Interviewer: What is the target?

Designer: Profilin, a small actin-binding protein, from calanoid copepods. The binder is a nanobody.

Interviewer: The target sequence is: MSWQQYVDTQMIQKQMSKAAIAGQDGSIWAKSNGFNLTPDEVKKILDSYNDPSILASGGINIEGRKYFFLSGTDDVIRGKQGKGGVHLVKTTQTLLIGIYEEPMAPAQAATITESLGEYLKGFGY

The starting nanobody is: QVQLVESGGGLVQAGGSLTLSCVASGRTFSTLVMGWFRQAPGKEREFVAAISGDFGLTNYADSVKGRFTISRDDAKNTVYLQMNSLKPEETAVYYCAAQENISSPNRPSNYDYWGQGTQVTVSS

Where is the site?

Designer: It is mostly helical, with W3, Y6, Q10 and K14 near the target's N-terminus and S115, L116, E118, Y119, G122 and F123 near its C-terminus. M1 and Y125 lie in loops. Numbering is sequential along each chain, without an antibody scheme. None of these nanobodies has been made or assayed, so every structure and binding effect is a prediction.

Interviewer: Each variant is compared with the parent sequence, the best so far. What about L57->T in CDR2 with N101->Y in CDR3?

Designer: L57 rests on the target's F123 and Y125, while N101 grazes K14. The variant is predicted to bind more weakly. T57 only brushes F123, Y101 finds no steady partner, and the binder's F55 leaves the target's M1 and S2, although D54 gains a hydrogen bond to Y6. Lost packing may be responsible, but neither replacement is isolated.

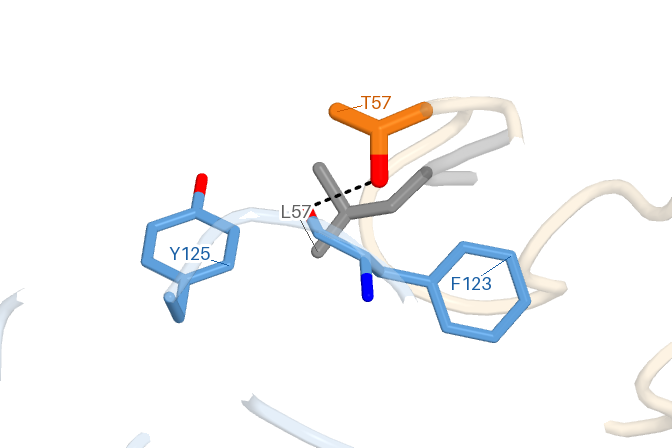
L57->T near the target's F123 and Y125, with the old side chain gray, the new one orange and target residues blue. Each close-up shows one of several predicted models, with close polar atoms joined by dashes; a bond that most other predictions lack is treated as absent in the text.

Interviewer: And A50->S and N59->D in CDR2, with I102->M in CDR3?

Designer: A50 and N59 lie against the target's F123, and N59 hydrogen-bonds to the backbone of G122. I102 touches Y6, Q10 and Y119. Predicted affinity falls sharply. The packing partners remain, but the bond to G122 disappears. Aspartate cannot donate a hydrogen bond as asparagine does, which could explain some of the loss.

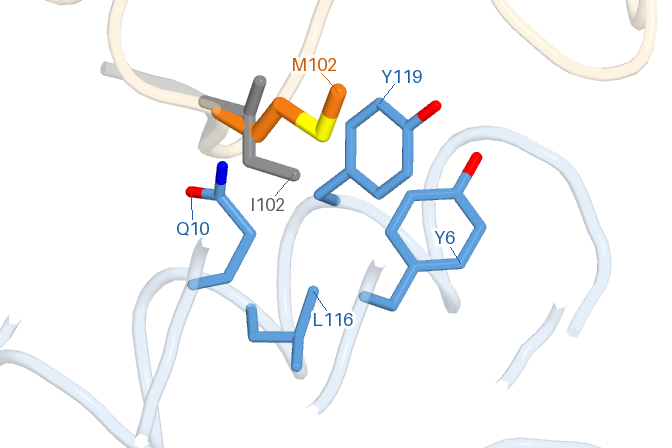
I102->M beside the target's Y6, Q10, L116 and Y119.

Interviewer: What does D54->N do alone?

Designer: D54, in CDR2, sits against the target's M1 and hydrogen-bonds to its backbone. Predicted binding is essentially unchanged, so the parent sequence stays. N54 loses that bond but packs against both M1 and Y6, perhaps an even trade.

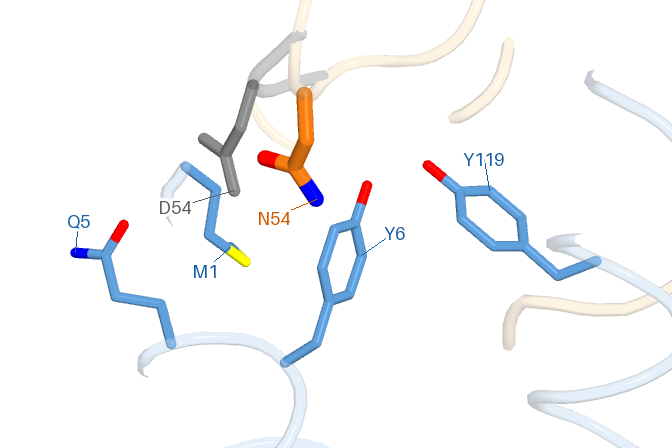
D54->N near the target's M1, Q5, Y6 and Y119.

Interviewer: How about T31->I in CDR1, with I102->T and S104->T in CDR3?

Designer: T31 has no steady contact, I102 meets the target's Y6, Q10 and Y119, and S104 lies against E118. The combination is computed to be strongly unfavorable. No reliable binding position emerges, so there are no new contacts to read. A hydroxyl at 102 may suit its aromatic neighbors poorly, but that is conjecture.

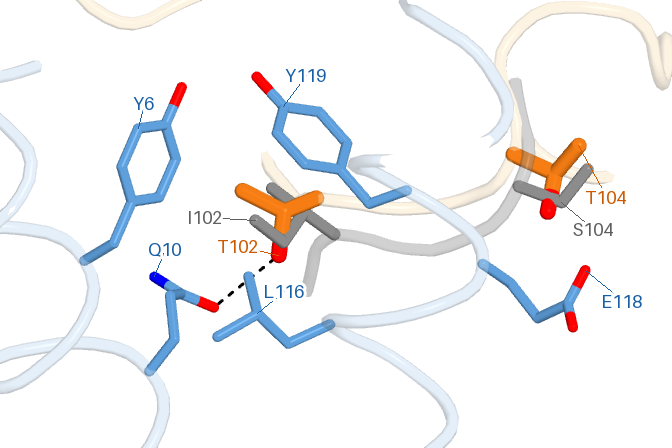
I102->T and S104->T with the target's Y6, Q10, L116, E118 and Y119.

Interviewer: And A50->G with G53->A, both in CDR2?

Designer: A50 presses on the target's F123, and G53 skims Y119. The modelled interaction gets weaker. G50 hardly reaches F123, A53 adds no real contact, and the binder's F55 comes away from W3 and Y6. Removing the methyl at 50 may leave a gap, though either replacement could shift the loop.

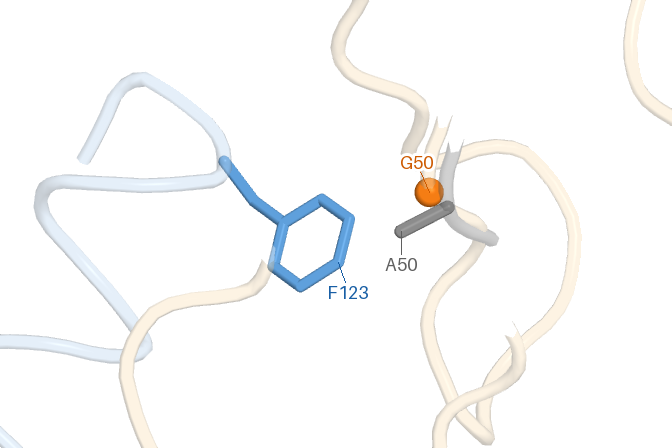
A50->G beside the target's F123.

Interviewer: What happens with S52->F in CDR2 and S104->T?

Designer: S52 nestles against the target's Y119 and F123, and S104 against E118. This pair is heavily disfavored by the calculation, and the complex cannot be placed with confidence. A phenyl ring may not fit where serine sat. However, S104->T appears in both variants with this result, so it is also suspect.

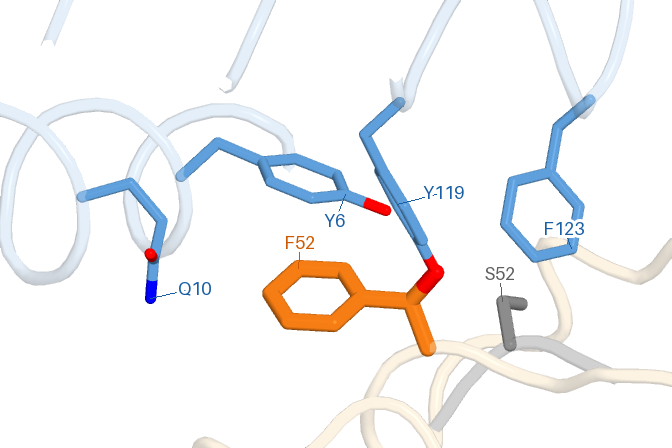
S52->F among the target's Y6, Q10, Y119 and F123.

Interviewer: What about P105->L in CDR3?

Designer: P105 covers the target's G122 and F123. Predicted affinity falls. Leucine reaches the same residues, but the binder's V33 and A50 lose F123, and S52 loses Y119. Proline's compact, rigid ring probably lets those neighbors settle against the helix.

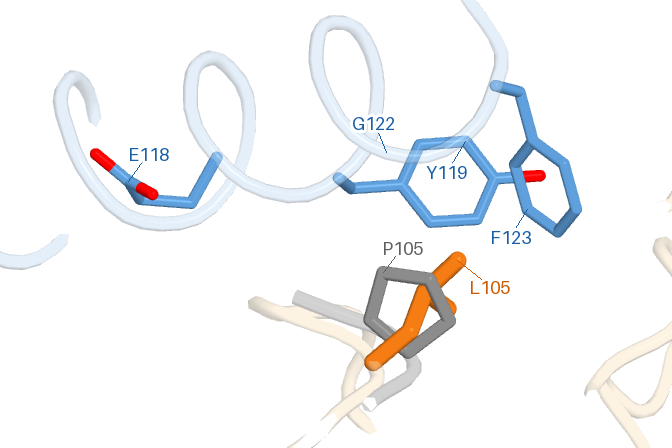
P105->L near the target's E118, Y119, G122 and F123.

Interviewer: Now take T31->I, L57->T and I102->V together.

Designer: T31 has no regular partner, L57 touches the target's F123 and Y125, and I102 touches Y6, Q10 and Y119. This variant is predicted to bind more tightly and becomes the parent sequence. I31 grazes Q5, T57 keeps F123, and V102 packs against Q10, L116 and Y119. The backbones of the binder's V102 and E100 now hydrogen-bond to Q10, and N101 bonds to K14. Meanwhile, F55 trades M1 and S2 for Y125. The smaller valine may let CDR3 sit closer, though no replacement can be credited alone.

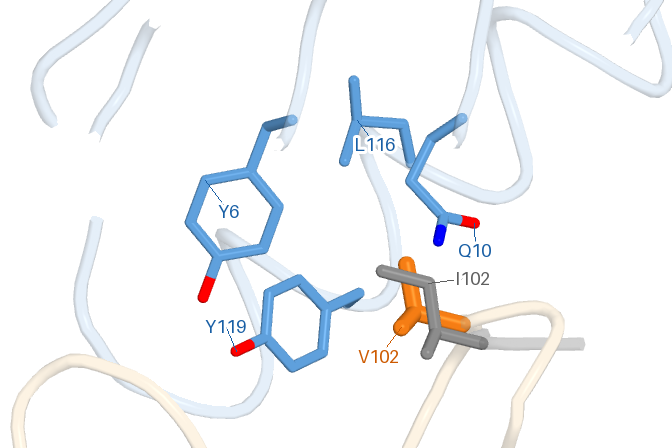
I102->V beside the target's Y6, Q10, L116 and Y119.

Interviewer: From there, what about T57->M with S103->Y in CDR3?

Designer: T57 rests on the target's F123, and S103 on S115. The pair is computed to be unfavorable. M57 spreads across Y6, Y119, F123 and Y125, but Y103 only skims S115 and Y119, and the hydrogen bonds from E100 to Q10 and N101 to K14 vanish. The bulky tyrosine may displace CDR3, outweighing the added packing.

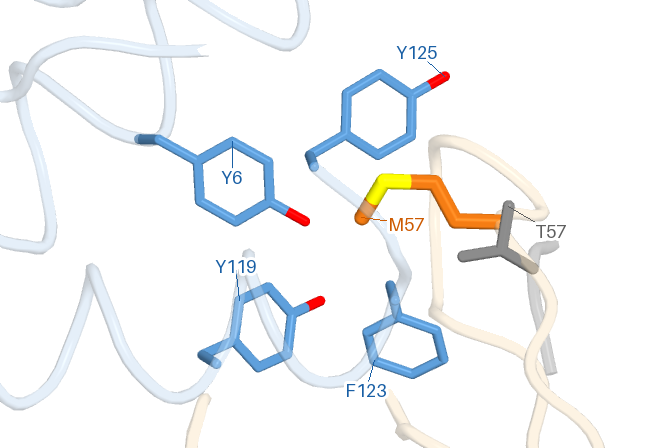
T57->M among the target's Y6, Y119, F123 and Y125.

Interviewer: And F55->I with T58->L, in CDR2?

Designer: F55 lies among the target's W3, Y6 and Y125, while T58 brushes F123. The modelled interaction weakens. I55 keeps those partners and adds Y119, L58 stays marginal, and the binder's T57 gains a hydrogen bond to the backbone of F123. The contacts don't explain the loss, although a flat ring may suit this aromatic cluster better.

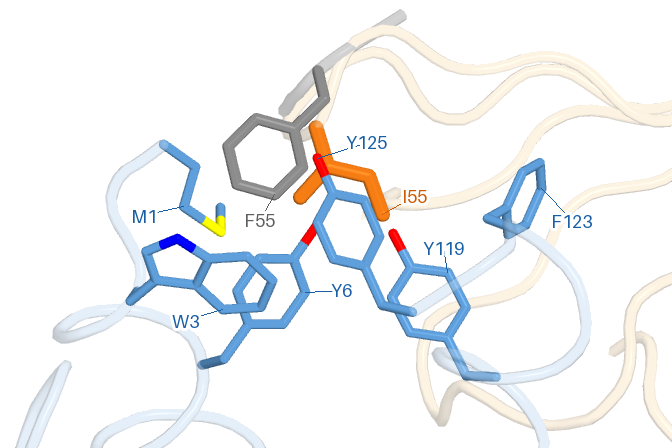
F55->I with the target's M1, W3, Y6, Y119, F123 and Y125.

Interviewer: What of V33->I in CDR1 with S103->G?

Designer: V33 meets the target's Y119 and F123, and S103 meets S115. The calculation shows little difference, so neither replacement is kept. I33 holds the same partners, while G103 makes only glancing contact. The binder's L32 picks up M1 and Y6, and S52 hydrogen-bonds to Y119, but T57 loses F123 and N101 loses its bond to K14. These changes may cancel.

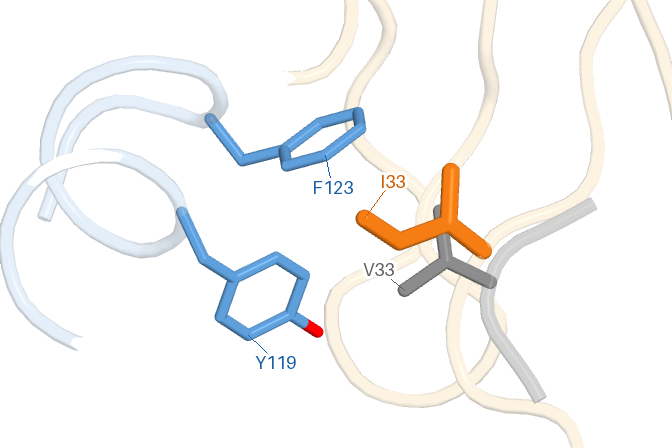
V33->I beside the target's Y119 and F123.

Interviewer: How does G53->L with N101->Y fare?

Designer: G53 grazes the target's Y119, while N101 packs against K14 and hydrogen-bonds to it. Predicted affinity rises, and both replacements carry forward. Y101 gives up the bond but still lies against K14, and L53 has no steady contact. Elsewhere, S52 hydrogen-bonds to Y119, F55 reaches Y119 and L32 reaches M1, though T57 slips off F123. The benefit may come indirectly, through a repositioned CDR2. N101->Y also appeared in a disfavored variant, so tyrosine is no guarantee.

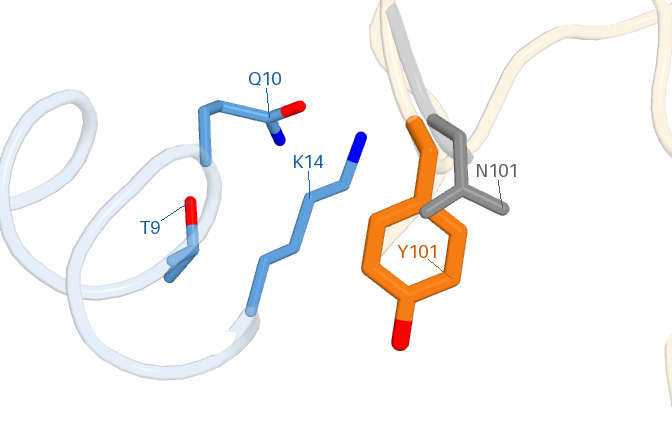
N101->Y near the target's T9, Q10 and K14.

Interviewer: And A50->I with S104->D?

Designer: A50 touches the target's F123, and S104 touches E118. The variant is predicted to bind far more weakly, with no dependable model of the complex. Isoleucine could crowd F123, and aspartate could repel the negatively charged E118. Either or both may be responsible.

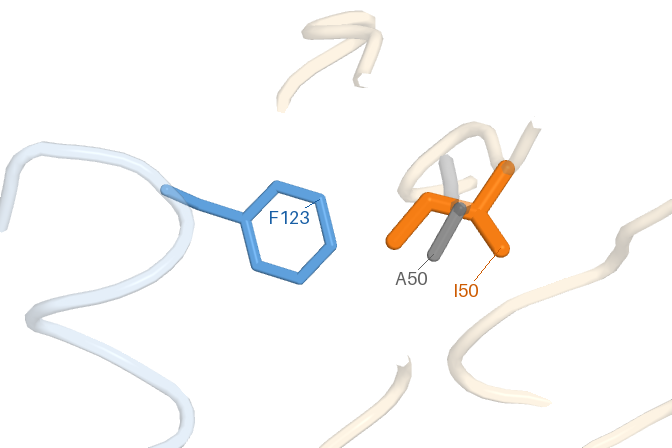
A50->I beside the target's F123.

Interviewer: What does D54->N do in the current parent sequence?

Designer: Here D54 packs against the target's M1 and Y6, hydrogen-bonding to the backbone of M1 and to Y6. The replacement is favored by the calculation and is kept. N54 retains the packing and the bond to Y6, but drops the bond to M1. The binder's F55 regains M1 as L32 lets it go. A neutral amide may be easier to bury here than a carboxylate, but since the same replacement made little difference earlier, its value seems to depend on its surroundings.

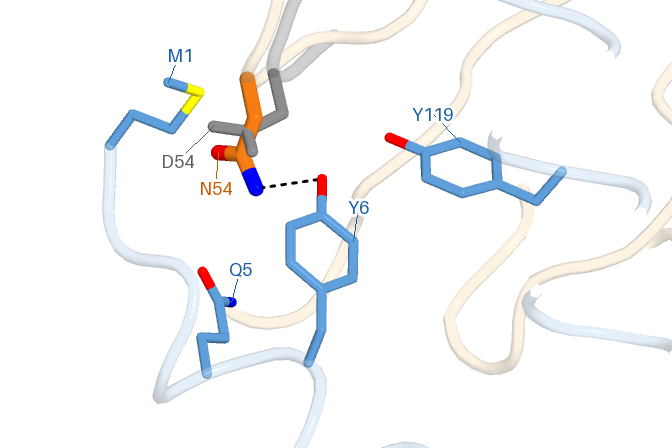
D54->N with the target's M1, Q5, Y6 and Y119.

Interviewer: And T58->M with S104->L?

Designer: T58 skims the target's G122 and F123, and S104 lightly touches S115, E118 and Y119. Predicted affinity drops. M58 only brushes F123, while L104 packs against E118. A hydrophobic side chain may be a poor neighbor for that charge, though the pair leaves the cause uncertain.

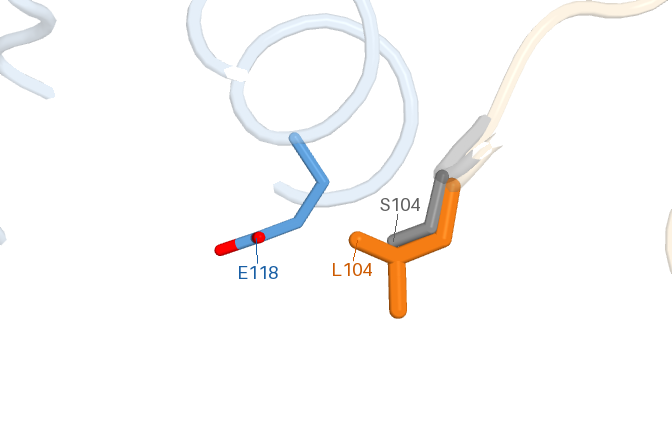
S104->L beside the target's E118.

Interviewer: Which design is best overall?

Designer: The one carrying T31->I, G53->L, D54->N, L57->T, N101->Y and I102->V. It is predicted to bind much more tightly than the start, with a confidently modelled interface.

Its sequence is: QVQLVESGGGLVQAGGSLTLSCVASGRTFSILVMGWFRQAPGKEREFVAAISLNFGTTNYADSVKGRFTISRDDAKNTVYLQMNSLKPEETAVYYCAAQEYVSSPNRPSNYDYWGQGTQVTVSS

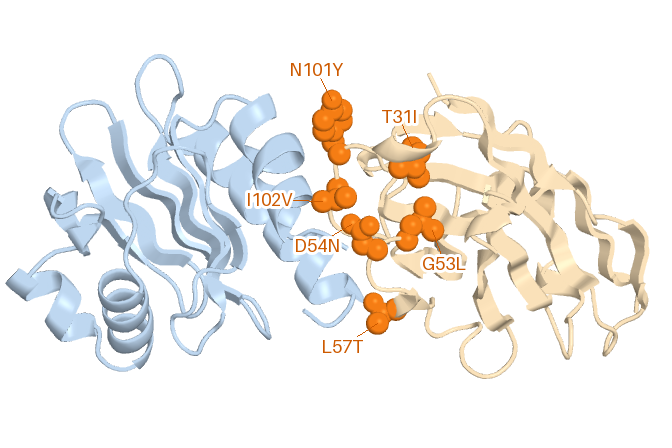
The whole final complex, with the target pale blue, the binder pale orange and side chains that differ from the start as orange spheres.

Interviewer: So what does this target want from a binder?

Designer: The predictions favor compact side chains against the target's Y119 and F123: valine or isoleucine at binder position 33, alanine at 50, serine at 52 and proline at 105. They favor an aromatic F55 among the target's W3, Y6, Y119 and Y125, with a neutral N54 beside Y6. The binder's T57 and N59 supply hydrogen bonds to the backbone of F123 and G122. In CDR3, V102 fits against L116 and Y119, its backbone and that of E100 bond to Q10, and Y101 rests on K14.

The calculations argue against leucine at 105 and, less directly because those replacements came in groups, against bulk at 50, 52 or 103, aspartate at 59, and the threonine, aspartate or leucine tried in place of S104. Overall, they favor a close fit that preserves hydrogen bonds over larger side chains that simply reach more of the target.